Design review of a minibinder against the bacterial DNA topology modulation protein FlaR

Target sequence: MRRIVVIGIPGAGKSTFARKLGDQLDLPVHHLDRYFWNPGWKASSREVFNERLQELLKTDRWIVDGNYRRTIPLRLEYADTAILLDVPRRTAMRRVFKRIVTYRDGGRPDMAENCPERWFDRDFISYIWRYHRDVHPEVLEYLAEFESTGRTVVRLNGDRAAESWLATISGDRSAG

Starting binder sequence: GPRTPADRRLARRLDRLEDRRNAASRAGAPPSEYMAILDEVLAAIEGNSGPVVEDFPARLAIMLREYPAGQAARRRQ

Structure prediction before any mutation:
């Protein structure tokens, strides 16, 4: 595993998982949210974002997390491994709510004054609320095609599955 | 209004969540009691339909936007 895509509903824990995996495999980790949702942020233009993403994907060692639906086929084109993290909708919503409220004040820009509405607007909440209906089936279709080419798909449902799988990776020092 | 019993229970849970948010005085991580009510609301709307469930994303977005900013007290110099 050298080129890894991490996909999942917002609130699934992709960033934490990707960092742990990157540490264990000695791979650089790229969080797509940092490309798009910086402090005081404006979204990069689609063209600039896609160019930066494609330059990254052409390298031979990376982990890219994020669930920008439109970029999934491009990321999968360059990947050797795809990891799907999933949690129940209410778990995802609860975590996203808690995260946004917790970090609104903790050294981040004031989201109420000069943050775009995406983190707490109606459309973002609806996106999370409808993710398993609207996005997840399409992701599964992409992953089925990806796996049919002989590439690795790992599906991890919940934190225990993710932690258990990471423990198996760290235990591989026993044999070559 | 004249909704199902499930709709009326859900509406009351949403009202309690909004009331608890309005009672919050200082922010940091949301209080565990607030998160427990949120968990109950989210569980209650699983598998349900109707006007209260359809309106839930809008109500939650408002509650999130209006949640008190606790860091304001720390940033006052």

All structures and outcomes described here were predicted by computation, and none was measured in an experiment.

1. The first variant changed binder Arg65 to Asp, Tyr67 to Phe and Arg75 to Asp. Tyr67 had rested on target Val101, while both arginines had only grazed the target. Relative to the starting design, which stayed the incumbent, predicted binding was about unchanged. In a shifted pose, Phe67 met target Val101 and Arg104, and neither aspartate made a firm contact, suggesting that the two arginines had contributed little.

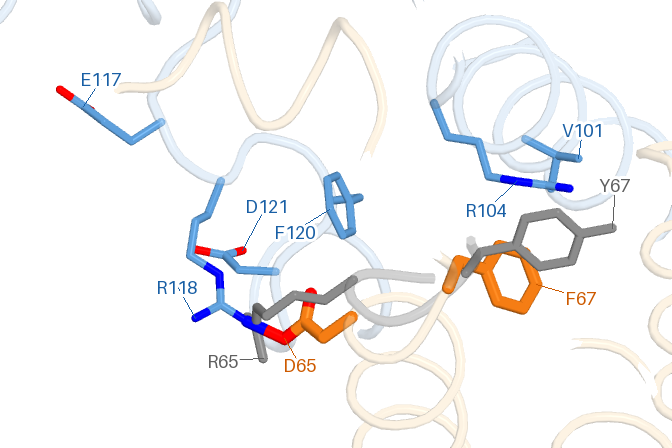
Arg65 to Asp and Tyr67 to Phe near target Val101, Arg104 and Phe120, with old side chains gray, new ones orange and target residues blue. The close-ups each come from a single predicted structure, whose polar contacts are dashed; the discussion ignores those that don't recur across predictions.

2. Binder Leu42, which had nestled among target Arg90, Met93, Arg94 and Trp129, was changed to Asn. Computed binding strength was lower than for the incumbent. The variant could not be placed reliably, but a polar amide probably suited this patch of ring and aliphatic surfaces poorly.

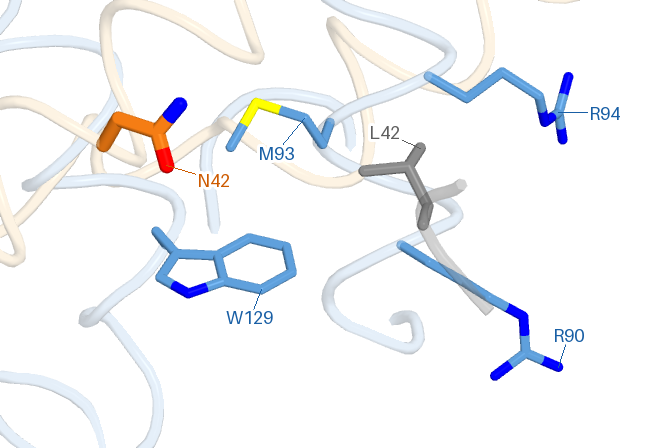
Leu42 to Asn, overlaid on the earlier pose, with target Arg90, Met93, Arg94 and Trp129.

3. This variant changed binder Asp39 to Trp, Ile45 to Asp and Arg75 to Asn. Asp39 had formed a salt bridge with target Arg94, Ile45 had lain against target Trp129, and Arg75 had been peripheral. The binder was predicted to bind worse than the incumbent. No dependable pose emerged; losing the salt bridge or putting a charge beside the tryptophan could each have been responsible.

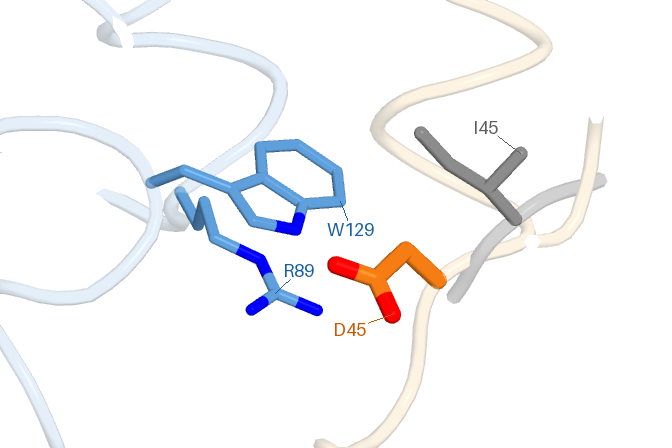
Ile45 to Asp, overlaid on the earlier pose, with target Arg89 and Trp129.

4. Binder Arg65 went to Lys, Ala69 to Arg and Gln71 to Arg. None of the old residues had more than brushed the target. Modelled binding was roughly preserved, and the incumbent stayed. The pose was uncertain, so what the added positive charges touched remained unknown.

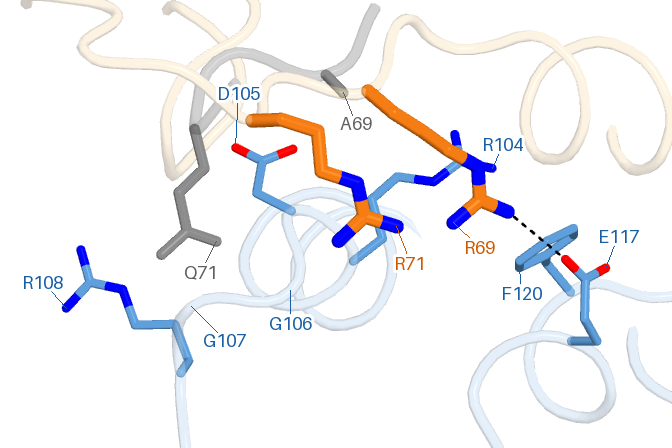
Ala69 to Arg and Gln71 to Arg near target Arg104, Asp105 and Glu117.

5. Binder Pro68, which had made no lasting contact from the third helix, was changed to Leu. The variant gained predicted affinity and became the incumbent. Leu68 reached target Ile100 and Phe120, while binder Tyr34 left target Phe97 and joined binder Met35 on target Val101. Leucine probably helped by covering more hydrophobic surface, and may also have steadied the helix.

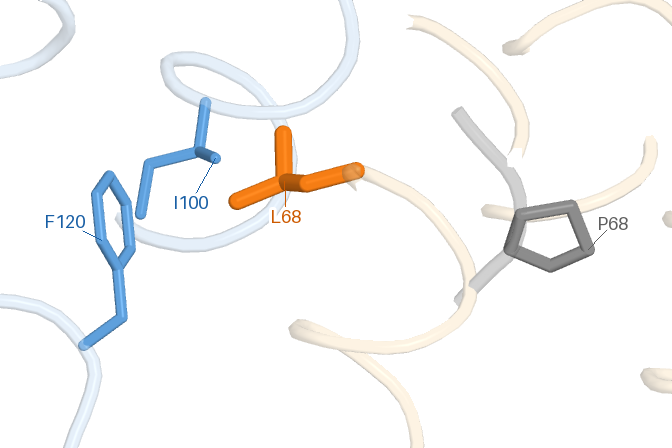
Pro68 to Leu beside target Ile100 and Phe120, with the old binder overlaid on the new pose.

6. Binder Ala61, in light contact with target Phe120, Asp121, Arg122 and Ile125, was changed to Pro. Engagement with the target was expected to be impaired relative to the incumbent. No trustworthy pose was available to explain this. Proline's rigid ring may have fitted poorly with the neighbors it had in this design.

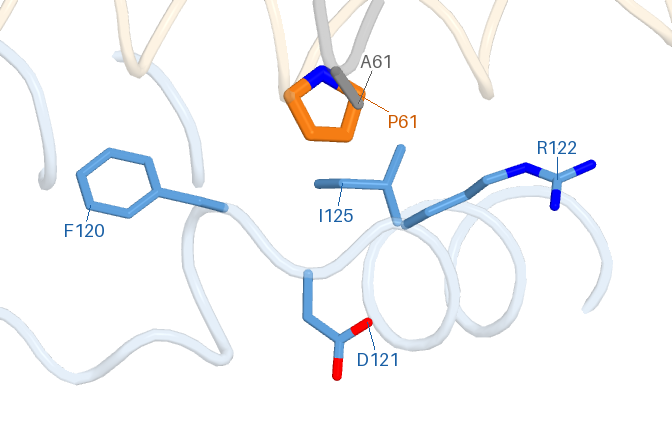
Ala61 to Pro with target Phe120, Asp121, Arg122 and Ile125.

7. Binder Leu42, then lying against target Arg90, Met93 and Arg94, was changed to Tyr. Relative to the incumbent, predicted binding deteriorated. The complex could not be modelled with confidence, but together with the asparagine result, this suggested a site suited to an aliphatic side chain of moderate size.

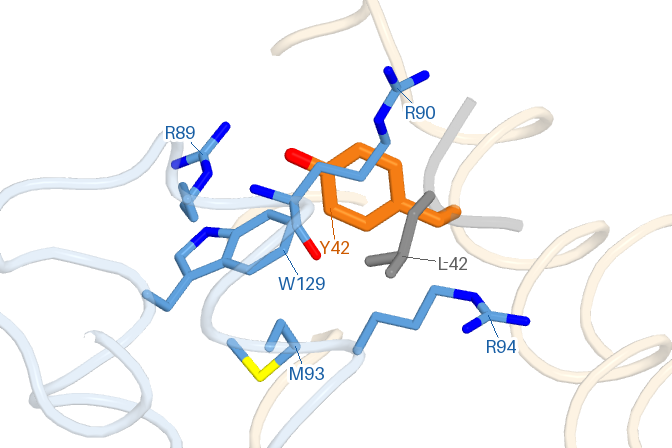
Leu42 to Tyr with target Arg90, Met93, Arg94 and Trp129.

8. This variant changed binder Pro31 to His, Leu42 to Val and Val53 to Leu. On the target, Pro31 had grazed Val101, Leu42 had touched Arg90, Met93 and Arg94, and Val53 had touched Trp129. Computed binding strength fell far below the incumbent's, and the pose was unresolved. Valine may have been too short to fill the leucine's place, though the other mutations could have shared the blame.

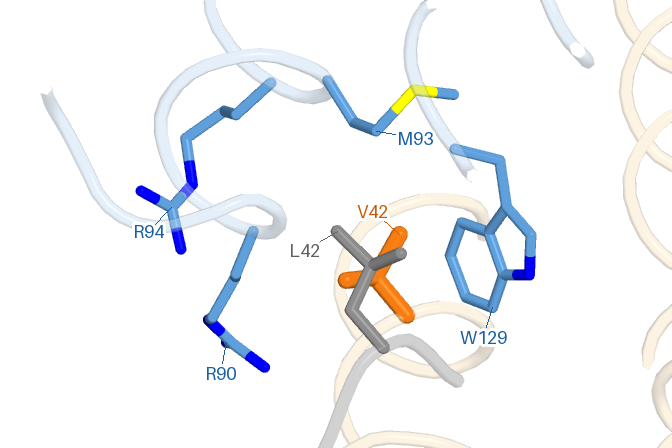
Leu42 to Val with target Arg90, Met93, Arg94 and Trp129.

9. Binder Ser49 went to Asp, Phe56 to Tyr and Tyr67 to Gln. Ser49, in a loop, had lacked a steady partner, while Phe56 had leaned on target Trp129 and Tyr67 on target Val101. The binder was predicted to bind far better than the incumbent and replaced it. The pose shifted, with salt bridges forming from Asp49 to target Arg89 and from binder Asp55 to target Arg122. Tyr56 and Gln67 held no stable contact, so charge pairing was a plausible explanation, although no mutation was tried alone.

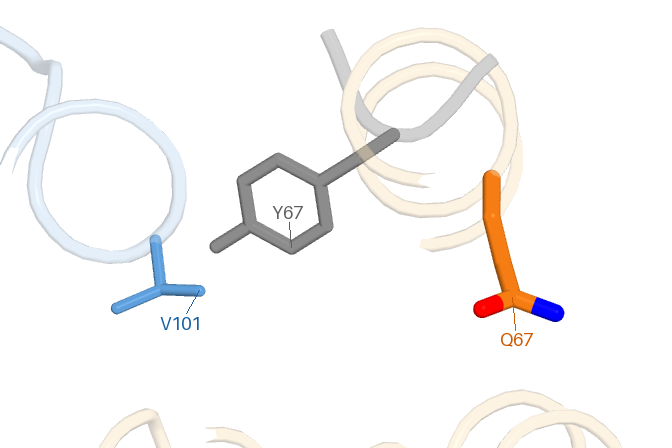
Tyr67 to Gln near target Val101.

10. Binder Ala58 went to Glu, Leu60 to Ala and Arg65 to Asn. On the target, Ala58 had sat against Arg122 and Ile125, Leu60 against Phe97, and Arg65 against Phe120. Modelled binding was severely impaired compared with the incumbent's, and no reliable pose was found. Uncovering target Phe97 or crowding binder position 58 were possible causes.

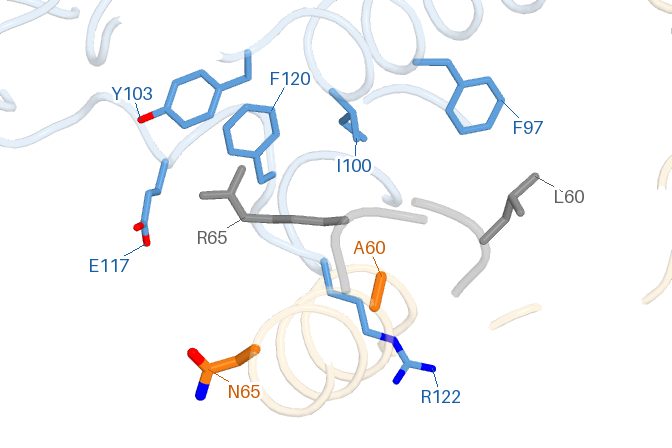
Arg65 to Asn and Leu60 to Ala, overlaid on the earlier pose, near target Phe97, Ile100 and Phe120.

11. This variant changed binder Gly47 to Asp, Pro57 to Phe and Ala61 to Pro. On the target, Gly47 had skimmed Arg89, Pro57 had touched Met93 and Trp129, and Ala61 had touched Ile125. The variant lost much predicted affinity against the incumbent. In a shifted pose, Asp47 made a backbone hydrogen bond with target Arg89, Phe57 added target Ile125, and Pro61 met target Phe120, Asp121 and Arg122. Binder Asp55 lost its salt bridge. These contacts did not clearly explain the drop, though replacing a flexible glycine might have strained the loop.

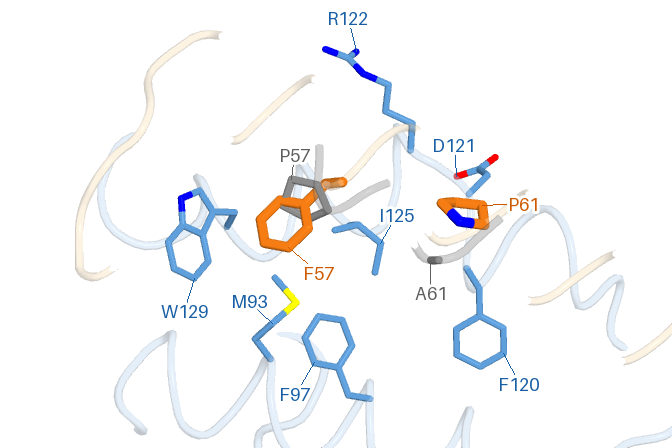
Pro57 to Phe and Ala61 to Pro near target Met93, Phe120, Ile125 and Trp129, with the old binder overlaid on the new pose.

12. Binder Pro57 to Phe and Ala61 to Pro were next combined with Gln67 to Tyr. Pro57 had touched target Met93 and Trp129, Ala61 had touched target Ile125, and Gln67 had lacked a steady partner. Engagement was expected to be enhanced, and the variant became the incumbent. The pose shifted, placing Phe57 on target Ile125, Ser126 and Trp129, Pro61 on target Asp121 and Ile125, and Tyr67 on target Val101. Binder Asn48 and Asp49 gained backbone hydrogen bonds with target Trp129 and Arg130, respectively, while binder Asp55 again lost its salt bridge. The contrast with variant 11 pointed to keeping Gly47, restoring Tyr67, or both.

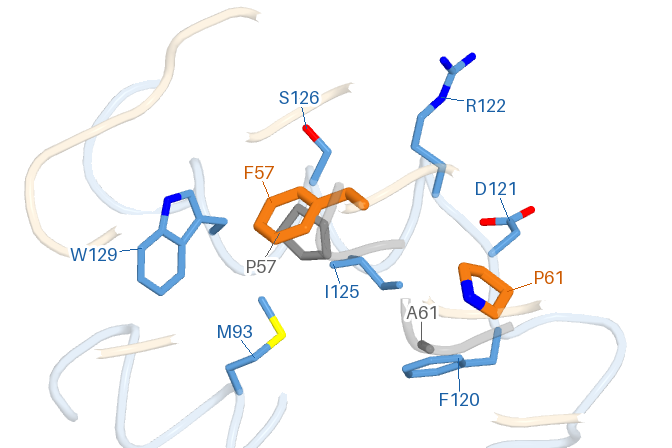
Pro57 to Phe and Ala61 to Pro near target Asp121, Ile125, Ser126 and Trp129, with the old binder overlaid on the new pose.

13. Binder Leu38 went to Tyr, Asp49 to Ile and Leu60 to Tyr. Both leucines had touched target Phe97, Leu60 also reaching target Ile125, and Asp49 had bonded to target Arg89 and Arg130. Relative to the incumbent, predicted binding deteriorated sharply. The tyrosines kept the leucines' partners and Ile49 lay against target Arg130 and Arg133, but the salt bridge was gone, as was the packing of binder Pro61. Lost charge pairing or excess bulk could have been responsible.

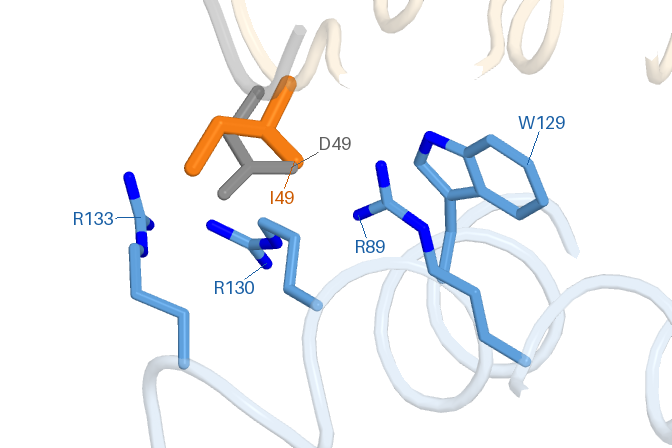
Asp49 to Ile with target Arg89, Trp129, Arg130 and Arg133.

14. Binder Ala43, just within reach of target Arg90, went to Val, and Met63, with no steady partner, went to Phe. Computed binding strength seemed level with that of the incumbent, which was kept. Neither residue gained a contact, probably because both lay outside the main interface.

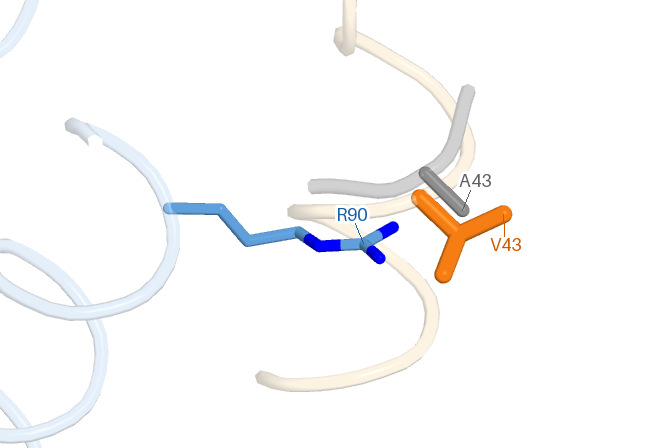
Ala43 to Val near target Arg90.

15. Binder Asp15, on the first helix and away from the target, was changed to Asn. The binder was predicted to bind like the incumbent, and the mutation was not retained. Asn15 was also out of reach, so its charge presumably mattered little.

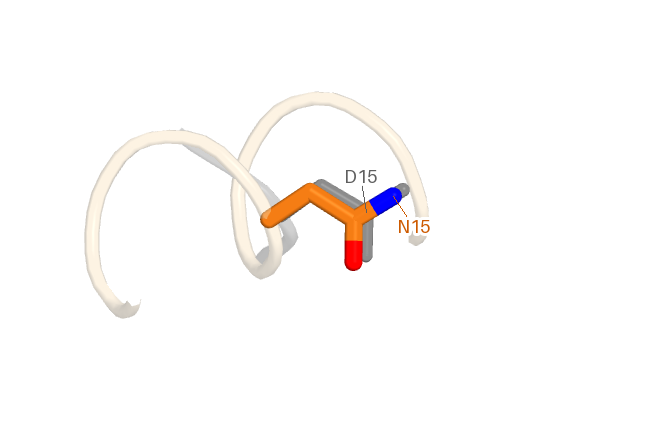
Asp15 to Asn, with no target residue near enough to be drawn.

16. This variant changed binder Ile45 to Tyr, Asp49 to Asn and Arg65 to Ala. On the target, Ile45 had touched Trp129, Asp49 had bonded to Arg89 and Arg130, and Arg65 had brushed Glu117 and Phe120. Modelled binding was greatly impaired relative to the incumbent. Tyr45 stayed on the tryptophan, Ala65 made no steady contact, and Asn49 offered target Arg89 a hydrogen bond in place of the salt bridge. As in variant 13, the missing negative charge was a likely cause, though it was not isolated.

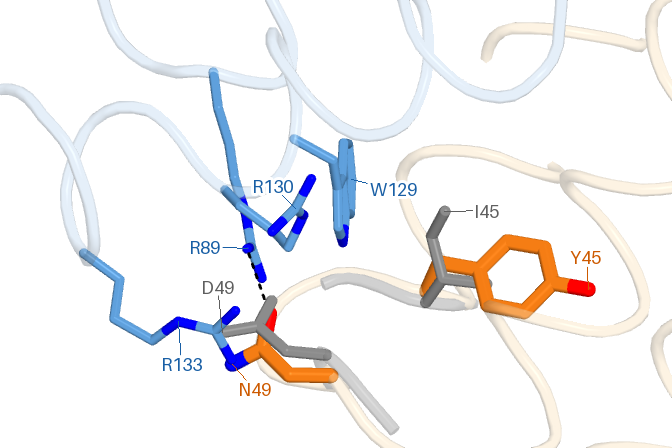
Asp49 to Asn and Ile45 to Tyr with target Arg89, Trp129, Arg130 and Arg133.

17. Binder Leu64, seated on target Phe97, Ile100 and Phe120, went to Met, and Arg65, at the edge of target Glu117 and Phe120, went to Gln. The variant roughly kept its predicted affinity, and the incumbent stood. Both new residues reproduced the old contacts, and although binder Leu42 and Leu68 gained some packing, methionine seemed simply an equivalent hydrophobic filler.

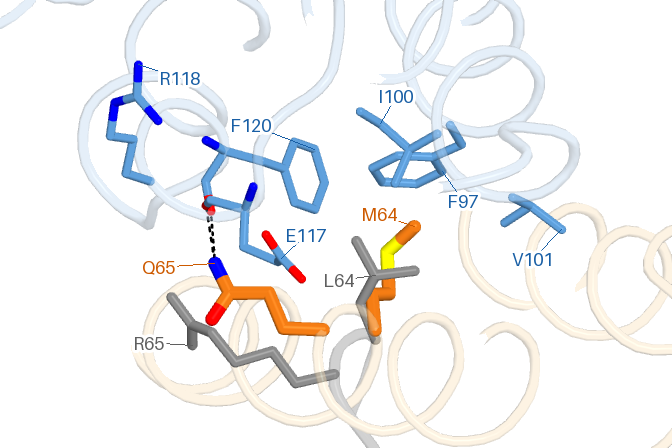
Leu64 to Met and Arg65 to Gln near target Phe97, Ile100, Glu117 and Phe120.

18. Binder Tyr34, resting on target Val101, went to Ile, and Arg65, loosely touching target Glu117 and Phe120, went to Phe. Engagement was expected to be enhanced, and the variant became the incumbent. Ile34 kept the same partner, while Phe65 settled against target Pro116, Glu117 and Phe120. The ring's added packing was the likelier cause, but the two mutations were not separated.

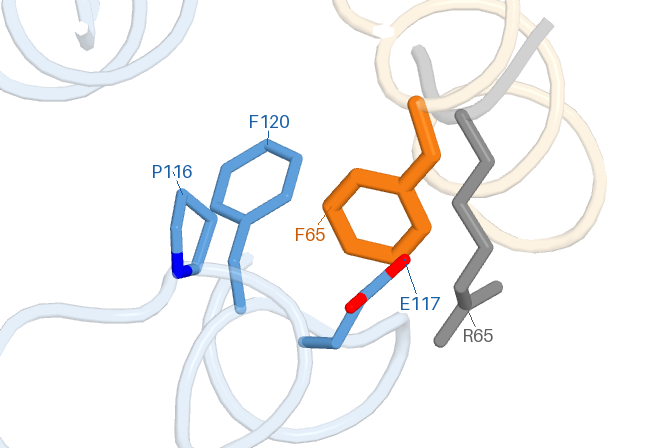
Arg65 to Phe with target Pro116, Glu117 and Phe120.

Variant 18 was the best design overall and was predicted to bind far better than the start, with a confidently modelled interface. It carried Tyr34 to Ile, Ser49 to Asp, Phe56 to Tyr, Pro57 to Phe, Ala61 to Pro, Arg65 to Phe and Pro68 to Leu.

Final binder sequence: GPRTPADRRLARRLDRLEDRRNAASRAGAPPSEIMAILDEVLAAIEGNDGPVVEDYFARLPIMLFEYLAGQAARRRQ

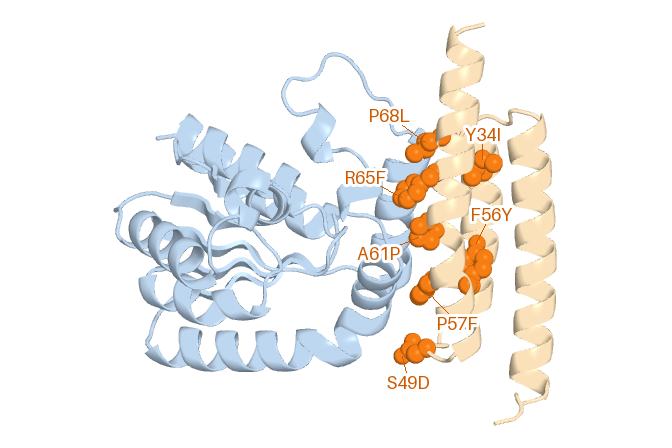
The whole final complex, with the target pale blue, the binder pale orange and side chains that differ from the start as orange spheres.

The predictions favored a broad hydrophobic face across the binder's second and third helices. Binder Leu42 sat among target Met93, Phe97 and Trp129, with binder Leu38 and Leu60 also on that phenylalanine and binder Ile45 and Phe57 on that tryptophan. Binder Leu64 (or Met), Phe65, Tyr67 and Leu68 covered the patch around target Ile100, Val101 and Phe120, with Leu68 the only gain traced to a single mutation. Beside this face, the favored designs paired acids with arginines: binder Asp39 with target Arg94, and binder Asp49 with target Arg89 and, finally, Arg133.

The predictions disfavored Asn or Tyr at binder position 42. Less certainly, because the mutations came in groups, they disfavored Val there, removing the charge at 39 or 49, and replacing Ile45, Gly47 or Leu60. Proline at 61 depended on context, being unfavorable alone but accommodated alongside Phe57 and Tyr67 in a later design. Mutations at the outlying binder positions 15, 43, 63, 69 and 71 offered no predicted benefit.